The target is bis(5'-nucleosyl)-tetraphosphatase (symmetrical) from Holdemanella.

Target sequence: MELFAKRVLRYIYRNRLYVKDFVASRLTEKRYKHSLSVAKLCEEFALNNGYDMHIAYYIGLFHDIAKYMPKDEMVKWMNSICPENMEYPVAVWHGFVGAAVTKDIFLIDDPIVYNAIYHHVLGTSQDPYAMMVFCADKLDPLRGYDSSKLIEICNKDIKKGFDLVVQQNREYLKRG

Starting minibinder sequence: MSKALKRIEIFVKHSEVKSFAKDILDLLEKSKNRDSPEVKKLRKEVEKLSKSGKNTEETKEKFLSILEKIIKEADEEE

All structures and binding outcomes here are computed predictions, not measurements.

Once K3Y, A4V and F20H are introduced, the starting design becomes a much weaker predicted binder. In the parent, K3 on helix 1 forms a salt bridge with target D109, A4 only grazes the target, and F20 on helix 2 rests on target V8, I12 and Y18. The variant has no reliable pose, so the lost charge and the more polar ring are only possible causes.

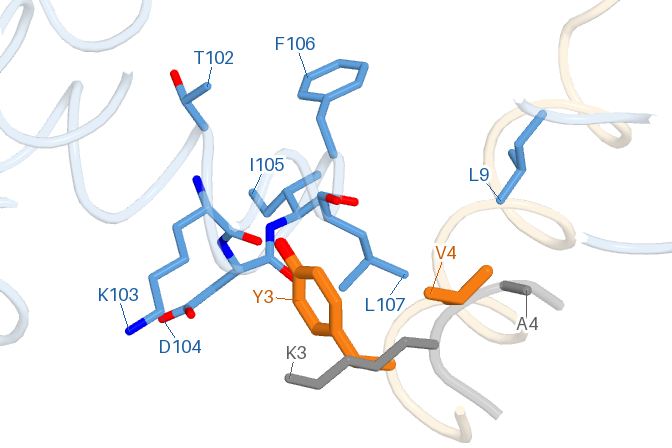
A4V and K3Y are overlaid on the parent's pose near target L9 and I105 to L107, with old side chains gray, new ones orange and target residues blue. Dashes in these pictures mark polar contacts in a single prediction; only those that persist from model to model count as bonds in the text.

The computed binding call for H14E, L28R and A74M is a loss. The parent's H14 lies against target F22, while its L28 and A74 both meet target F4. Charges beside these aromatic rings may be unfavorable, but the new complex is too uncertain to tell.

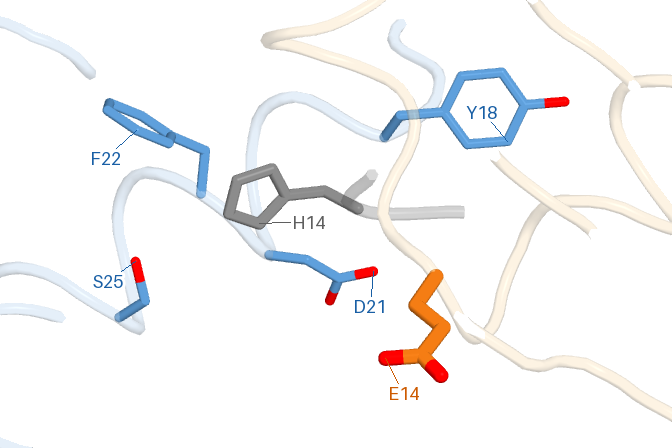
H14E is overlaid on the parent's pose near target D21, F22 and S25.

Predicted binding with R7T improves greatly, and this design becomes the parent. On helix 1, threonine keeps arginine's contacts with target L9 and F106 and its hydrogen bond to the target I105 backbone, giving up target L107. Binder A4 now meets target A5, and binder F20 gains a backbone hydrogen bond to target Y18. A short, uncharged side chain probably settles more easily against this nonpolar patch.

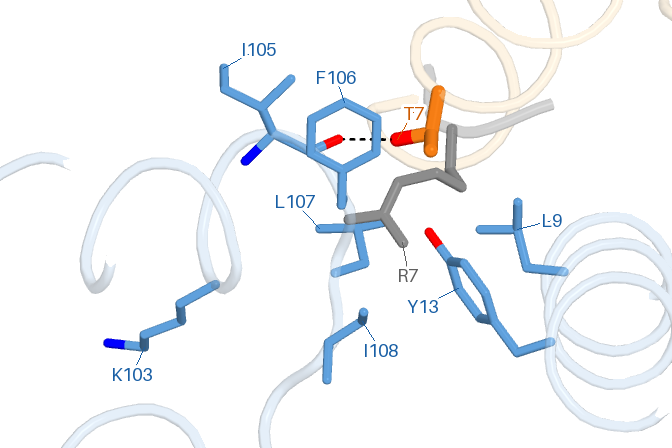
R7T is shown with target L9, I105, F106 and L107.

The modelled grip of the A4G, S15A and L27F variant loosens. Glycine largely lets go of target A5, while alanine keeps serine's contact with target Y18. On helix 2, F27 adds target R7 to leucine's partners F4, V8 and Y11. However, binder D23 loses its hydrogen bond and packing with target Y11, and binder I24 leaves target V8, which suggests that the ring crowds its neighbors.

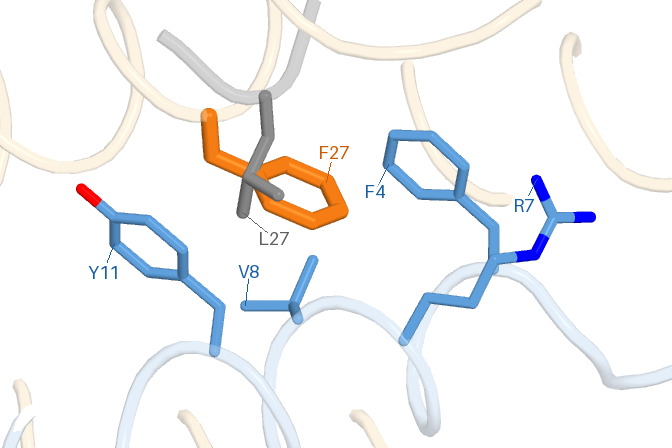
L27F is shown with target F4, R7, V8 and Y11.

The design carrying L27F, K32R and I70V is predicted to bind far less well than the parent. Binder D23 and I24 lose the same contacts again. The binder's loop residue 32, previously without a steady partner, now puts a positive charge near target R7 and may repel it. On helix 4, valine still reaches target F4.

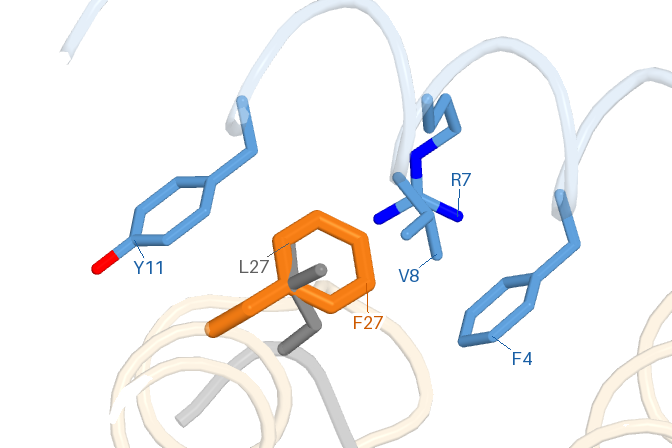
Target F4, R7, V8 and Y11 are drawn around L27F.

Once A4L, F11Y and E78I are introduced, the binder is expected to bind more weakly. Binder L4 extends from target A5 to K6, and I78 gains packing with target M1 and L3. The parent's F11 nestles among target L9, I12, Y13, Y18, V19 and F106; tyrosine loses Y13, and binder F20 loses its hydrogen bond to target Y18. The hydroxyl may suit this hydrophobic pocket poorly, though its effect is not isolated.

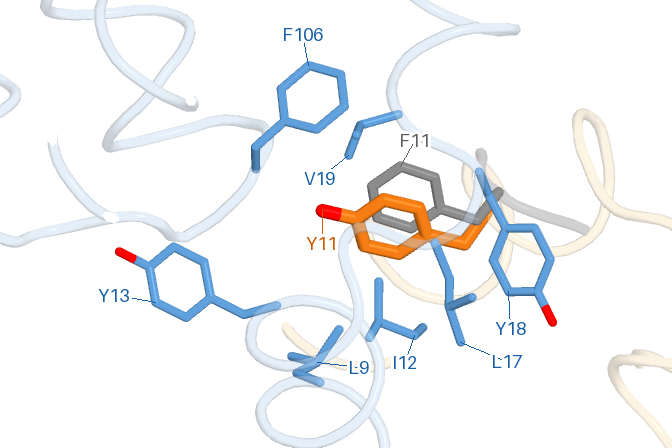
F11Y is shown with target L9, I12, Y13, Y18, V19 and F106.

For F11L, the computed binding call is essentially no change, and the parent stays. Leucine keeps only target I12 and V19 from the ring's partners, while binder S19 gains packing with target Y18. A smaller hydrophobic side chain appears sufficient here.

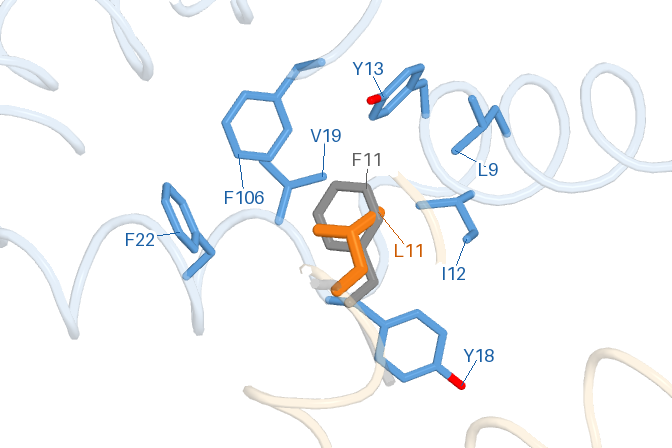
F11L is shown among target L9, I12, Y18, V19 and F106.

Predicted binding with I8F, I10W and S19V worsens sharply. F8 touches target A5, V8 and L9 as isoleucine does, but binder A4 comes away from target A5. W10 keeps target F22 and trades F106 for R26, and V19 rests against target Y18 without serine's backbone hydrogen bond. The two larger rings may keep helix 1 from seating well.

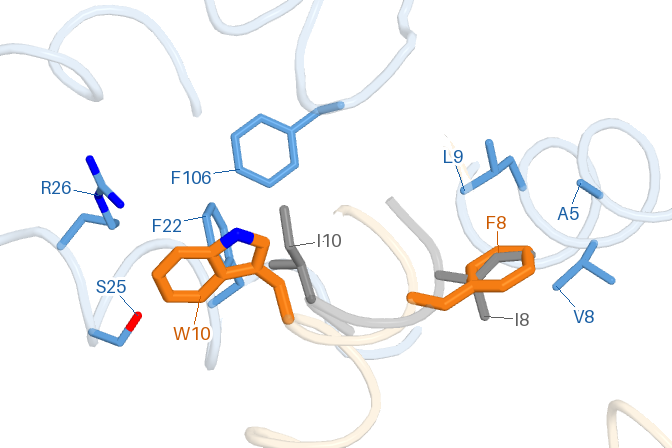
I8F and I10W are shown with target A5, V8, L9, F22, R26 and F106.

The modelled grip of the A4G, I10L and I66V variant tightens, and all three mutations pass into the new parent. Binder L10 keeps target F22 and F106, G4 only brushes target A5, and position 66 has no steady contact either way. The gains lie elsewhere: binder F11 reaches target F22, binder H14 meets target S25, and binder S31 hydrogen-bonds to target R7. A small repositioning is plausible, but no single mutation can be credited.

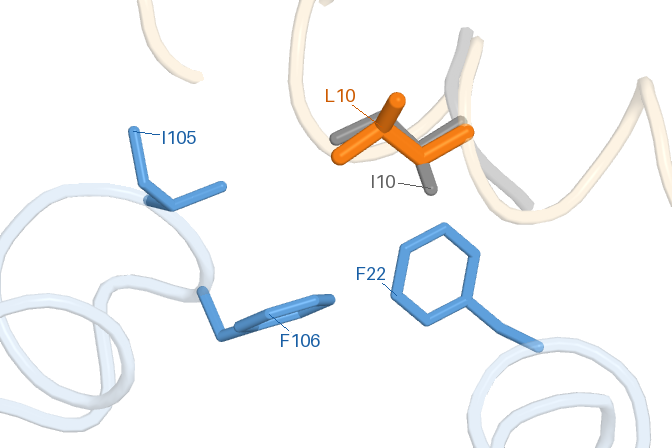
I10L is shown with target F22, I105 and F106.

Carrying F11L, D26Y and L27F, the binder falls far short of the parent in predicted binding. Y26 makes fuller contact with target Y11, and F27 leans on target R7, but the hydrogen bonds to R7 from binder positions 27 and 31 disappear. L11 retains only target I12, Y18 and V19, and binder L10 loses target F106. Since F11L alone is tolerated in the earlier parent, the helix 2 rings are the likelier cause.

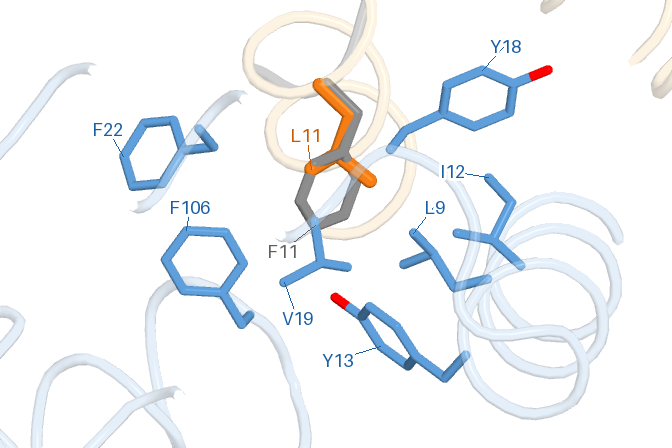
F11L is shown with target I12, Y18, V19, F22 and F106.

Once A74L is introduced, the binder is predicted to be neither tighter nor weaker, and the mutation is not kept. Both side chains touch target F4 from helix 4, and the extra bulk finds no new partner.

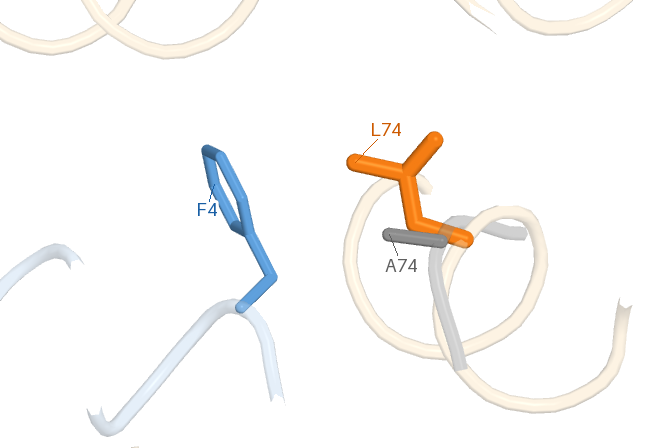
A74L is shown beside target F4.

The computed binding call for L27F alone is a large loss. The ring keeps target F4, V8 and Y11, but packs against target R7 in place of a backbone hydrogen bond. Binder D23 leaves target Y11 and touches L17, binder D26 takes up a hydrogen bond to target Y11, and binder H14 loses target D21. Phenylalanine seems too bulky for this site, which may help explain the earlier designs that contain it.

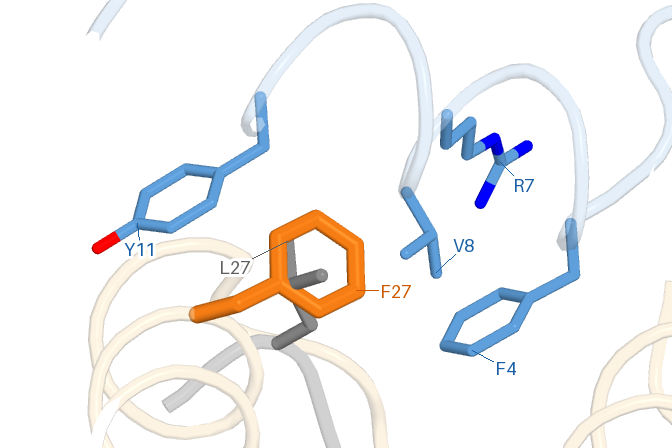
L27F is shown against target F4, R7, V8 and Y11.

Predicted binding with I8L, F11L and L27F worsens. Binder L8 keeps target V8 and L9 but loses A5, L11 holds only target I12, Y18 and V19, and L10 leaves target F106. With F27 against target R7, binder D23 again parts from target Y11. The contacts do not explain why the penalty is smaller than for L27F alone.

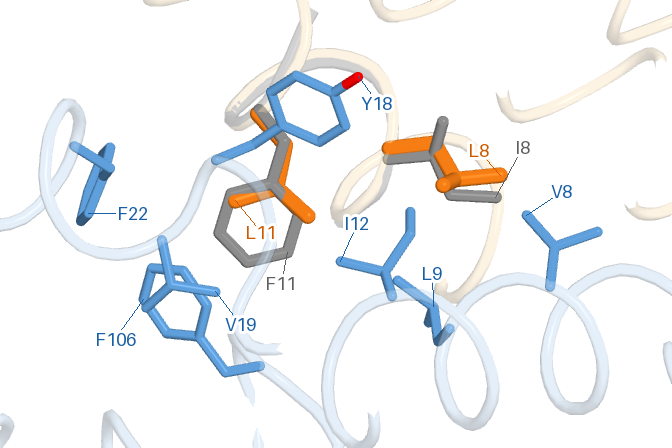
F11L and I8L are shown with target V8, L9, I12, Y18 and V19.

The expected grip of the D23P, L28F and L67K variant loosens greatly, and no dependable pose emerges. In the parent, D23 hydrogen-bonds to target Y11 and Y18, L28 contacts target F4, and L67 skims that same ring. Proline cannot make those side-chain bonds and may distort helix 2, while added bulk and charge near target F4 could also contribute.

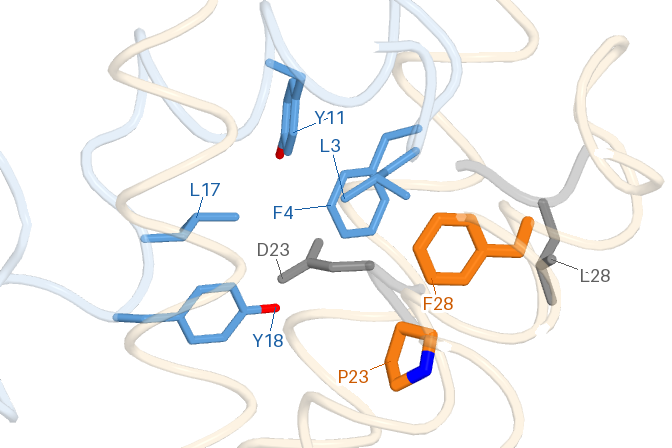
D23P and L28F are shown with target F4, Y11 and Y18.

The design with F11W, H14N and L27Q underperforms the parent in predicted binding by a wide margin. Tryptophan may overfill the pocket around target I12 and V19, asparagine may not replace histidine against target D21, F22 and S25, and glutamine brings a polar amide to leucine's site by target F4 and V8. With the binder's placement uncertain, these remain conjectures.

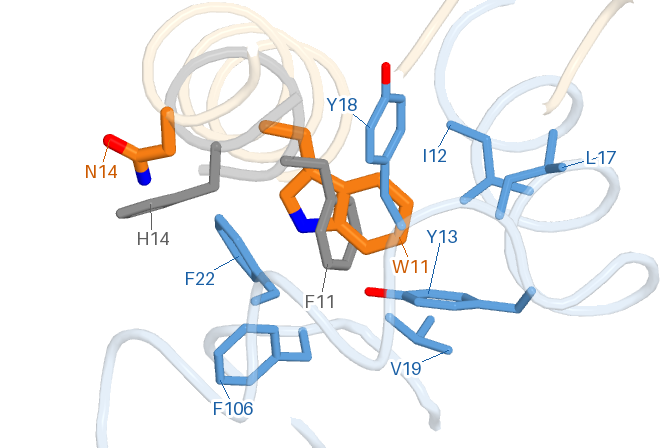
F11W and H14N are shown with target I12, Y18, V19, F22 and F106.

With F20W introduced, the modelled binder is about as tight as before, and the parent stays. Tryptophan preserves the packing with target I12 and Y18 and the backbone hydrogen bond to Y18. Binder S19 gains packing with target Y18 while binder F11 loses target I12, perhaps an even trade.

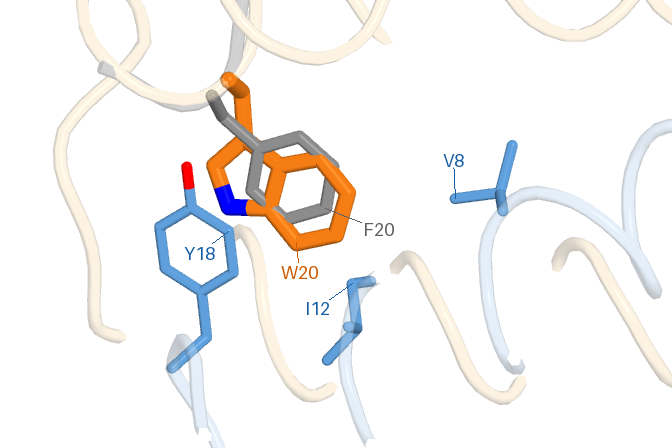
F20W is shown with target V8, I12 and Y18.

The computed binding call for T7A, D23L and L28Y is a heavy loss. Alanine keeps target L9 but loses F106 and the bond to the I105 backbone. Binder L23 touches target Y11 and Y18 without aspartate's hydrogen bonds, and Y28 stays on target F4. Binder F20 and S31 also lose their bonds to the target, so missing polar contacts are a likely cause.

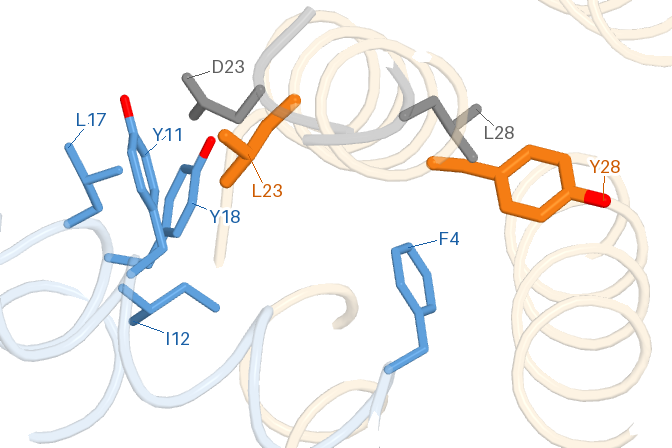
D23L and L28Y are shown with target F4, Y11 and Y18.

Predicted binding with K3R, F11Y and L27Q worsens severely. The parent's K3 lies on target L107, its F11 fills the pocket by target I12 and V19, and its L27 covers target F4, V8 and Y11. Polar groups at the latter two sites may be costly, but there is no trustworthy pose to confirm it.

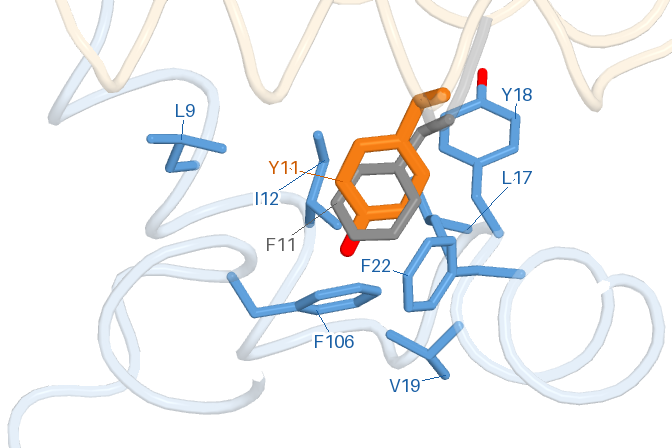
F11Y is shown among target L9, I12, Y18, V19, F22 and F106.

The best design overall carries A4G, R7T, I10L and I66V, has a confidently modelled interface, and is predicted to bind far better than the start: MSKGLKTIELFVKHSEVKSFAKDILDLLEKSKNRDSPEVKKLRKEVEKLSKSGKNTEETKEKFLSVLEKIIKEADEEE

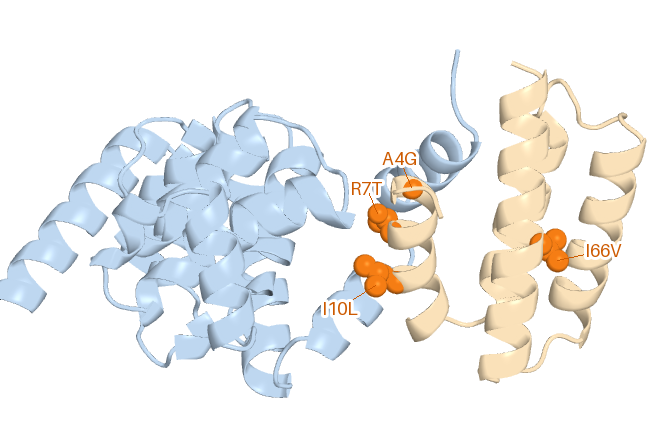
The final complex has the target in pale blue and the binder in pale orange, with side chains that differ from the start as orange spheres.

The predictions favor a largely hydrophobic binder face with moderately sized side chains and a few well-placed hydrogen bonds. On helix 1, the clearest preference is threonine over arginine at position 7, against target L9 and F106 and bonded to the I105 backbone. Binder I8 covers target A5, V8 and L9, and binder H14 bonds to target S25. Binder L10, on target F22 and F106, is favored as a set with G4 and V66. Position 11 accepts phenylalanine or leucine against target I12 and V19.

On helix 2, the models favor phenylalanine or tryptophan at position 20, aspartate at 23 to bridge target Y11 and Y18, and leucine at 27. Target F4 is enclosed by the binder's nonpolar L27, L28, I70, I71 and A74, with leucine also tolerated at 74.

The mutation to avoid most clearly is L27F, which weakens predicted binding on its own. Combined mutations give less direct warnings against large rings at binder positions 8 and 10, tyrosine or tryptophan at 11, polar side chains at 20, 27 and 28, and removing the hydrogen bonds at 7 and 23.